Scientist: The target is a DUF3284 domain-containing protein from Clostridium, possibly just one domain of it: MKASASLNYKVEEVFKVFIKAAKRDFKDFDKEDPIGCKIVKKIYSGSRPMECTVEITDYEENAKYEITTTYGDVSCKSTYSFIQKSDGITLINFEEDQGTKGLFSSGTLWLQRIMAKKQFKIRFNGLIEELSNQLKTYTDNVKKSTKESEEIQDN

The starting binder is a nanobody: DVQLVESGGGLVQPGGSLRLSCAASGFTFNNYFMGWFRQAPGKEREFIGAIDWDTGDTYYAVSEKGRFTISRDNSKNTLYLQMNSLRPEDTAVYYCAAIEFDAKSPFPLFKYYWGQGTLVTVSS

Where do they meet?

Colleague: Nothing here is measured; the structures and the effects on binding are all computed. Numbering runs sequentially along each chain, with no antibody scheme.

The site has a helical face and a neighbouring set of strands. On the helical face, binder Phe47 and Tyr59 cover target Trp110 and Leu111, while binder Phe33, Ile99 and Phe110 gather around target Met115. Asp52 and Asp54 in the binder's CDR2 loop form salt bridges with target Lys118. From CDR3, Phe101 lies along target Lys118, Gln119 and Ile122, and Phe107 reaches the target's strands at Ile43, Thr69, Tyr71, Val74 and Cys76. This design is our first baseline, and any mutant that outranks the baseline replaces it.

Scientist: Would you expect S105W to help this binder engage the target?

Colleague: No, predicted engagement seems unaffected, so the baseline stays. Ser105 in CDR3 hydrogen-bonds through its backbone to target Gln119 and Arg123. In a shifted pose, tryptophan instead meets target Phe18, Ala22 and Leu127 and hydrogen-bonds to Tyr80. Binder Asp54 loses its salt bridge and Phe107 some strand contact, so gains and losses may cancel.

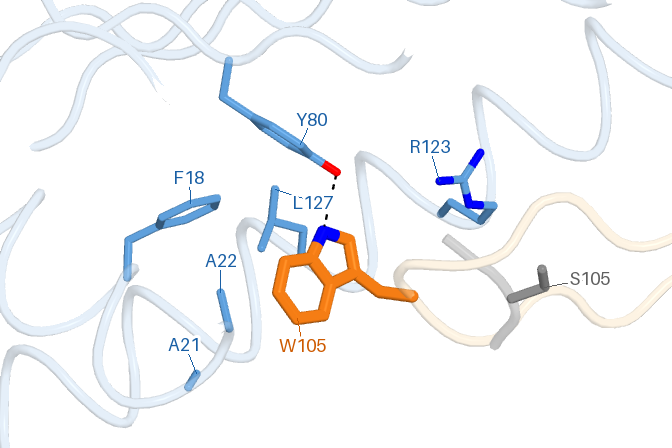
S105W with target Phe18, Ala21, Ala22, Tyr80, Arg123 and Leu127, the old binder laid onto the new pose; the old side chain is gray, the new one orange and the target's residues blue. Here and below, any dashes link polar atoms that lie close in one sampled model; the description keeps to bonds found in a majority of the models.

Scientist: Does the mutant with D54R, S105D and F110L bind less or more avidly than the baseline?

Colleague: Less avidly, by prediction, and it is set aside. Arginine puts a positive charge where binder Asp54 pairs with target Lys118, leucine removes the ring resting on target Met115 and Ala116, and aspartate adds a charge near target Gln119 and Arg123. Repulsion and lost packing are plausible, but the mutant cannot be placed reliably, and no single substitution can be blamed.

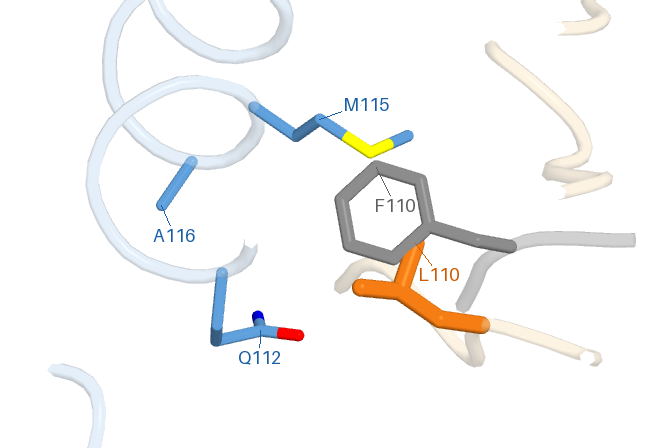
F110L with target Gln112, Met115 and Ala116.

Scientist: Should I prioritize F33V when choosing which binders to make?

Colleague: No particular reason; computed binding is about the same, and phenylalanine stays. Phe33 in CDR1 contacts target Met115 and Lys118, whereas valine contacts Ile114 and Met115. The pose shifts, bringing binder Phe37 and Ile99 against target Leu111 as binder Phe47 leaves it. That repacking may make up for the smaller side chain.

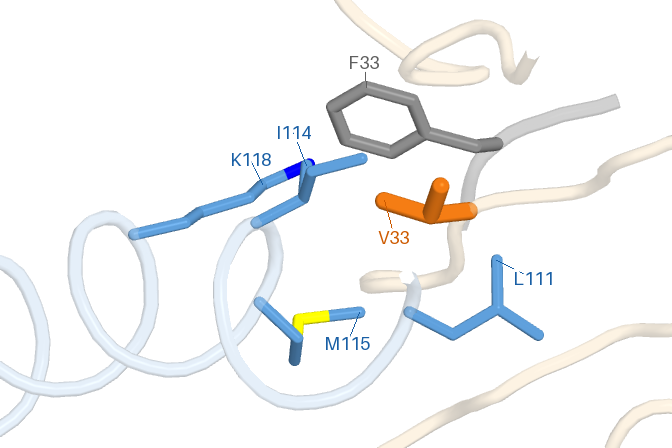
F33V with target Leu111, Ile114, Met115 and Lys118.

Scientist: Suppose I say K104Y would impair recognition of the target. True?

Colleague: Not true; modelled recognition stays steady, and the baseline stands. Lys104 in CDR3 only grazes target Arg123, and tyrosine finds no consistent partner, so there seems little to lose.

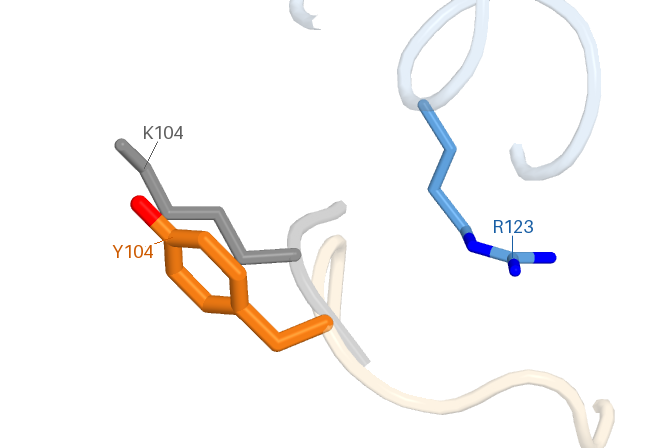
K104Y with target Arg123.

Scientist: If we swap in F101H, does the binder hold onto the target any differently?

Colleague: Yes, it is predicted to hold less well, so we keep the baseline. Binder Phe101 lies against target Lys118, Gln119 and Ile122, whose carbon chains offer a nonpolar surface. The more polar histidine may suit that surface poorly, though its position is too uncertain to describe new contacts.

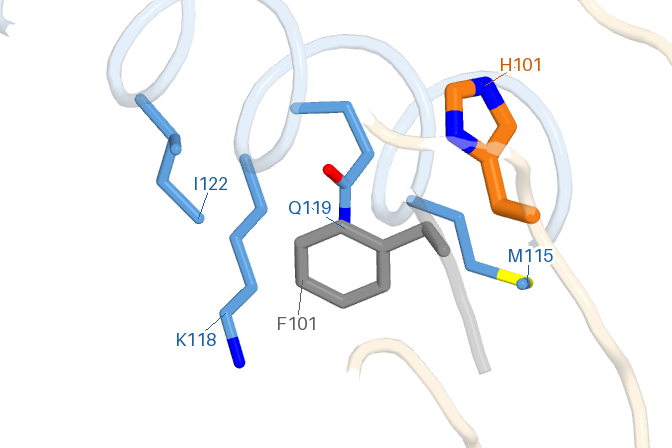
F101H with target Met115, Lys118, Gln119 and Ile122.

Scientist: Assess whether T55Y damages binding to the target.

Colleague: It doesn't; predicted binding is stable, and the baseline is unchanged. Thr55 in CDR2 hardly reaches target Lys118, while tyrosine rests against both Lys118 and Ile122. However, binder Asp54 loses its salt bridge and binder Ser105 its hydrogen bond to target Arg123, perhaps offsetting the added packing.

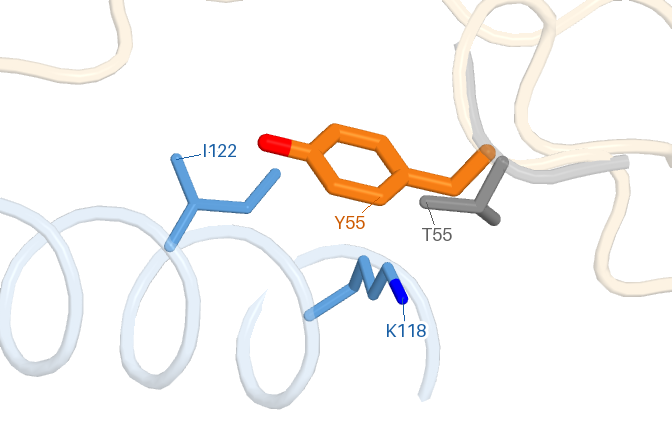
T55Y with target Lys118 and Ile122, the old binder laid onto the new pose.

Scientist: Would you expect L109F to help engagement?

Colleague: Yes, it is expected to help, and this mutant becomes the baseline. Leu109 in CDR3 just brushes target Ile43 and Met50. Phenylalanine settles against both and extends to target Tyr71 and Leu103, suggesting that the larger, flat ring fills a hydrophobic patch that leucine cannot span. Its neighbours gain too: binder Pro106 meets target Cys76, and binder Phe107 adds contact with target Thr70 and a backbone hydrogen bond to Gln119.

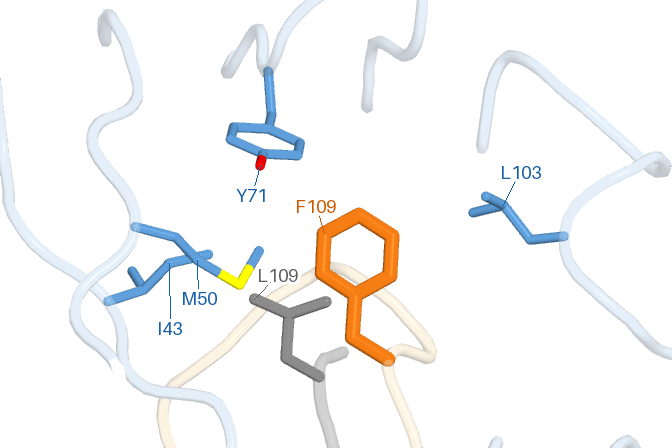
L109F with target Ile43, Met50, Tyr71 and Leu103.

Scientist: Does combining A50Y, D102H and P108Y make it bind less or more avidly than that baseline?

Colleague: Far less avidly in the prediction, so none is kept. In the baseline, binder Ala50 touches target Leu111, the backbone of binder Asp102 bonds to target Gln119, and binder Pro108 sits against target Gln98, Leu103 and Phe104. Bulky tyrosines might crowd these places, and losing proline might loosen CDR3. With no trustworthy pose for the mutant, the cause remains open.

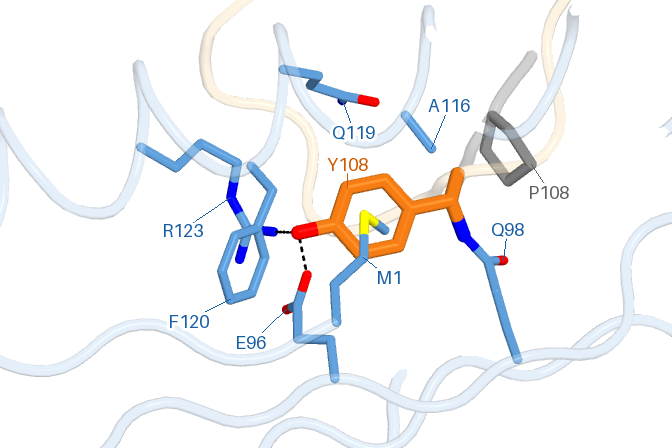
P108Y with target Met1, Glu96, Gln98, Ala116, Gln119, Phe120 and Arg123.

Scientist: Should I prioritize the mutant carrying D57S, P108R and F109L?

Colleague: No, deprioritize it; predicted binding falls. Binder position 57 has no lasting target contact either way. Arg108 gives up proline's contacts with target Leu103 and Phe104, but reaches Met1 and Ala116, forms a salt bridge with Glu96 and hydrogen-bonds to Gln98. Binder Leu109 retains only target Ile43, and binder Pro106 loses its backbone bond to target Gln98. Undoing L109F probably contributes, although arginine's own effect cannot be separated.

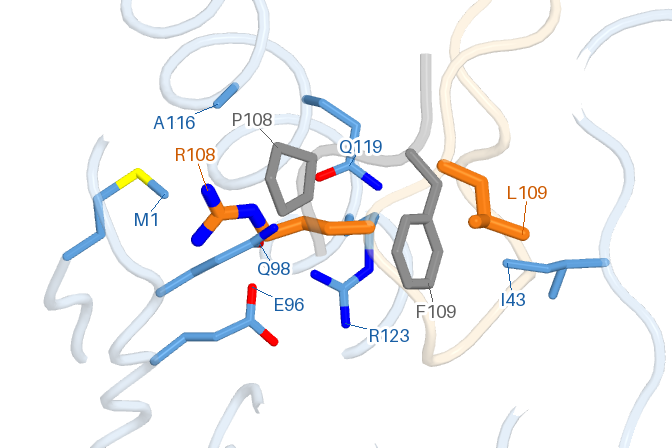
P108R and F109L with target Met1, Ile43, Glu96, Gln98, Ala116, Gln119 and Arg123, the old binder laid onto the new pose.

Scientist: K104N would impair recognition of the target. True?

Colleague: Not true; computed recognition holds steady, and lysine stays. Both side chains merely skim target Arg123. As with tyrosine, this binder position appears peripheral.

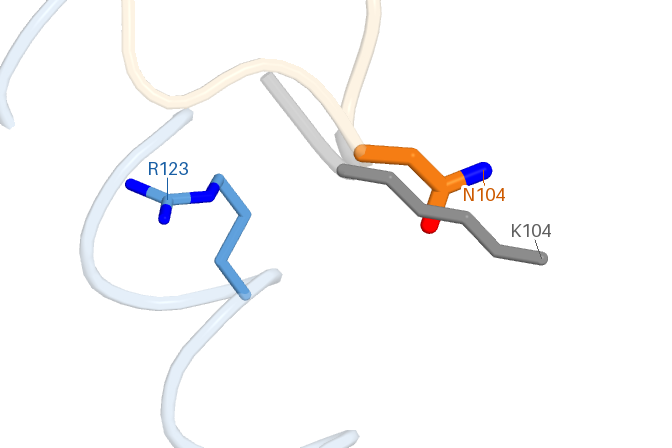
K104N with target Arg123.

Scientist: If we swap in F101L, does the binder hold on any differently?

Colleague: Yes, it is predicted to hold on better, so F101L joins L109F in the baseline. Leucine keeps the contact with target Lys118 and trades Gln119 and Ile122 for Met115. Binder Asp52 gains packing against target Lys118, while binder Ser105 and Phe107 lose backbone bonds to target Gln119. Unlike histidine, leucine keeps this position nonpolar, which may be why it fits, but the contacts do not clearly explain its advantage over phenylalanine.

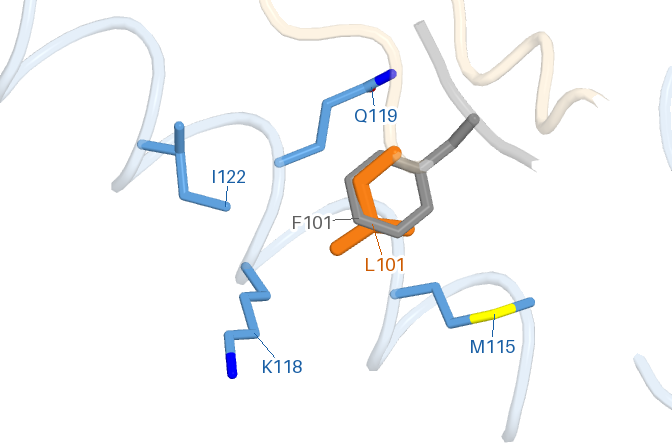
F101L with target Met115, Lys118, Gln119 and Ile122.

Scientist: Assess whether D102G damages binding.

Colleague: It doesn't; modelled binding is stable, and the baseline stays. Binder Asp102 bonds through its backbone to target Gln119, whereas flexible glycine makes only glancing contact with Ile122 and Arg123. The pose moves: binder Pro106 switches its backbone bond from target Gln98 to Arg123, and binder Phe107 picks up target Asp25 and Lys41. These new contacts may compensate.

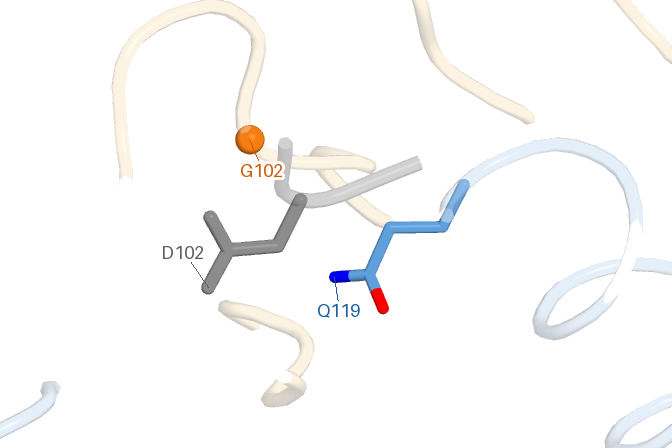
D102G with target Gln119.

Scientist: Would you expect N31W, D102T and P108V together to help engagement?

Colleague: No, they are expected to hinder it, and are not carried forward. Binder position 31 still touches target Ile122, and position 102 keeps its backbone bond to target Gln119. Valine at 108 exchanges proline's contact with target Phe104 for Gln98, Ala116 and a backbone bond with Gly99. Meanwhile binder Pro106 loses its bond to target Gln98, and binder Phe109 leaves target Leu103 for Lys101. A reshaped CDR3 could be the cost, but no substitution is isolated.

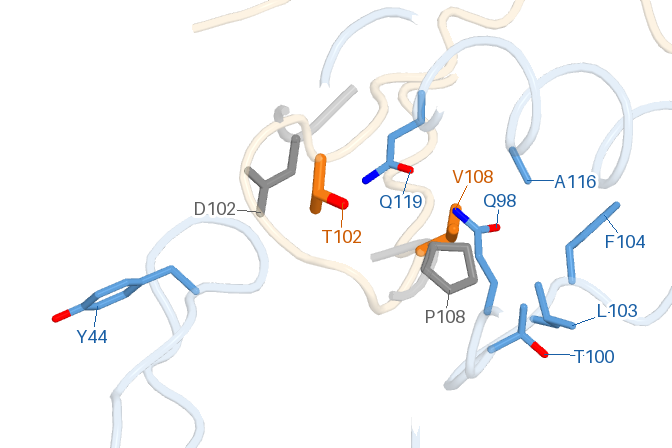
P108V and D102T with target Tyr44, Gln98, Thr100, Leu103, Phe104, Ala116 and Gln119.

Scientist: Does the T55D mutant bind less or more avidly than the baseline?

Colleague: About equally avidly, by prediction, so the baseline holds. Aspartate turns threonine's faint contact with target Lys118 into a salt bridge. Binder Asp52 and Asp54 already sit by that lysine, so another acid may add little beyond the cost of shedding its water.

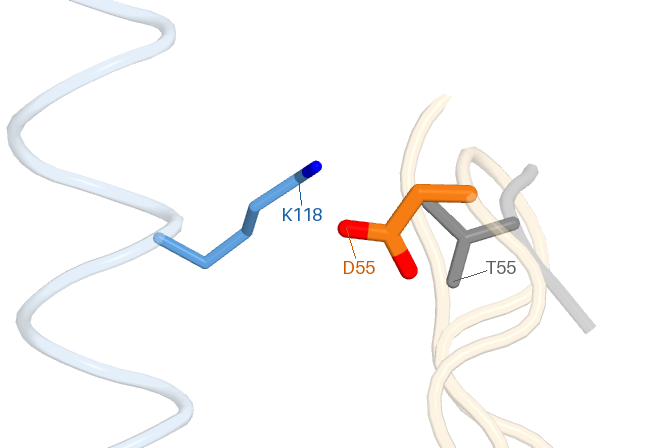
T55D with target Lys118.

Scientist: Should I prioritize T55D combined with L101F and A103P?

Colleague: Yes, prioritize it; predicted binding rises, making this the baseline. Binder Asp55 again pairs with target Lys118. The restored Phe101 keeps leucine's contacts with target Met115 and Lys118 and adds Gln119 and Ile122. Binder Pro103 rests on target Ile122, which alanine scarcely reaches. Binder Asp102 also gains a hydrogen bond to the backbone of target Tyr44, though binder Phe107 loses target Tyr71.

Proline may stiffen CDR3 in a shape that suits phenylalanine. Still, T55D alone is neutral, leucine outranks phenylalanine in the earlier setting, and A103P never appears alone, so the credit belongs to the combination.

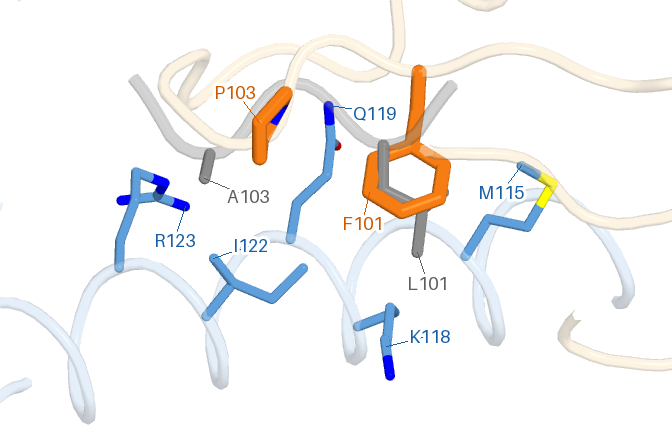
L101F and A103P with target Met115, Lys118, Gln119, Ile122 and Arg123.

Scientist: Which design ranks highest overall?

Colleague: That mutant, which differs from the start by T55D, A103P and L109F: DVQLVESGGGLVQPGGSLRLSCAASGFTFNNYFMGWFRQAPGKEREFIGAIDWDDGDTYYAVSEKGRFTISRDNSKNTLYLQMNSLRPEDTAVYYCAAIEFDPKSPFPFFKYYWGQGTLVTVSS

Its predicted binding is far better than the starting design's, and its interface is modelled with confidence.

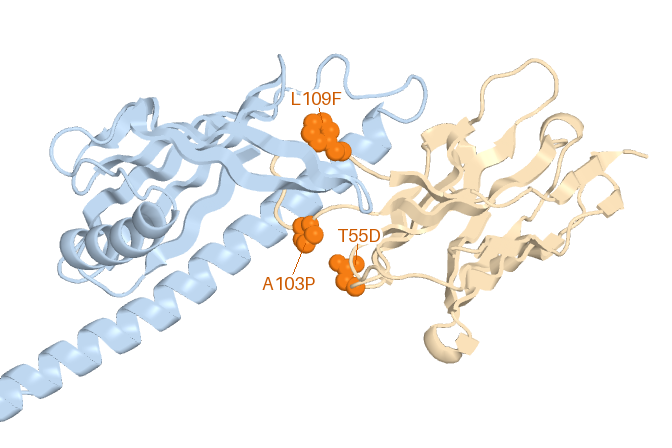
The whole final complex, with the target pale blue, the binder pale orange and the side chains that differ from the start as orange spheres.

Scientist: What does this target want from a binder?

Colleague: The predictions favor hydrophobic coverage of both parts of the site. On the strands, that means binder Phe107 and Phe109 around target Ile43, with the ring at 109 reaching Met50 and Tyr71. On the helical face, binder Phe47 and Tyr59 cover target Trp110, and binder Phe33, Ile99 and Phe110 surround target Met115, though valine is tolerated at 33. Binder position 101 does best when nonpolar: leucine, or phenylalanine in the company of Pro103 and Asp55. Acidic CDR2 residues at 52, 54 and 55 meet target Lys118, and the CDR3 backbone bonds to target Gln98, Gln119 and Arg123.

They disfavor histidine at binder position 101 and leucine at 109. Replacing binder Pro108, reversing the charge at 54, enlarging Ala50 or shrinking Phe110 calls for caution, though each appears only alongside other substitutions. The changes at binder position 104 offer little, and extra bulk at 55 or 105 trades contacts without a predicted gain.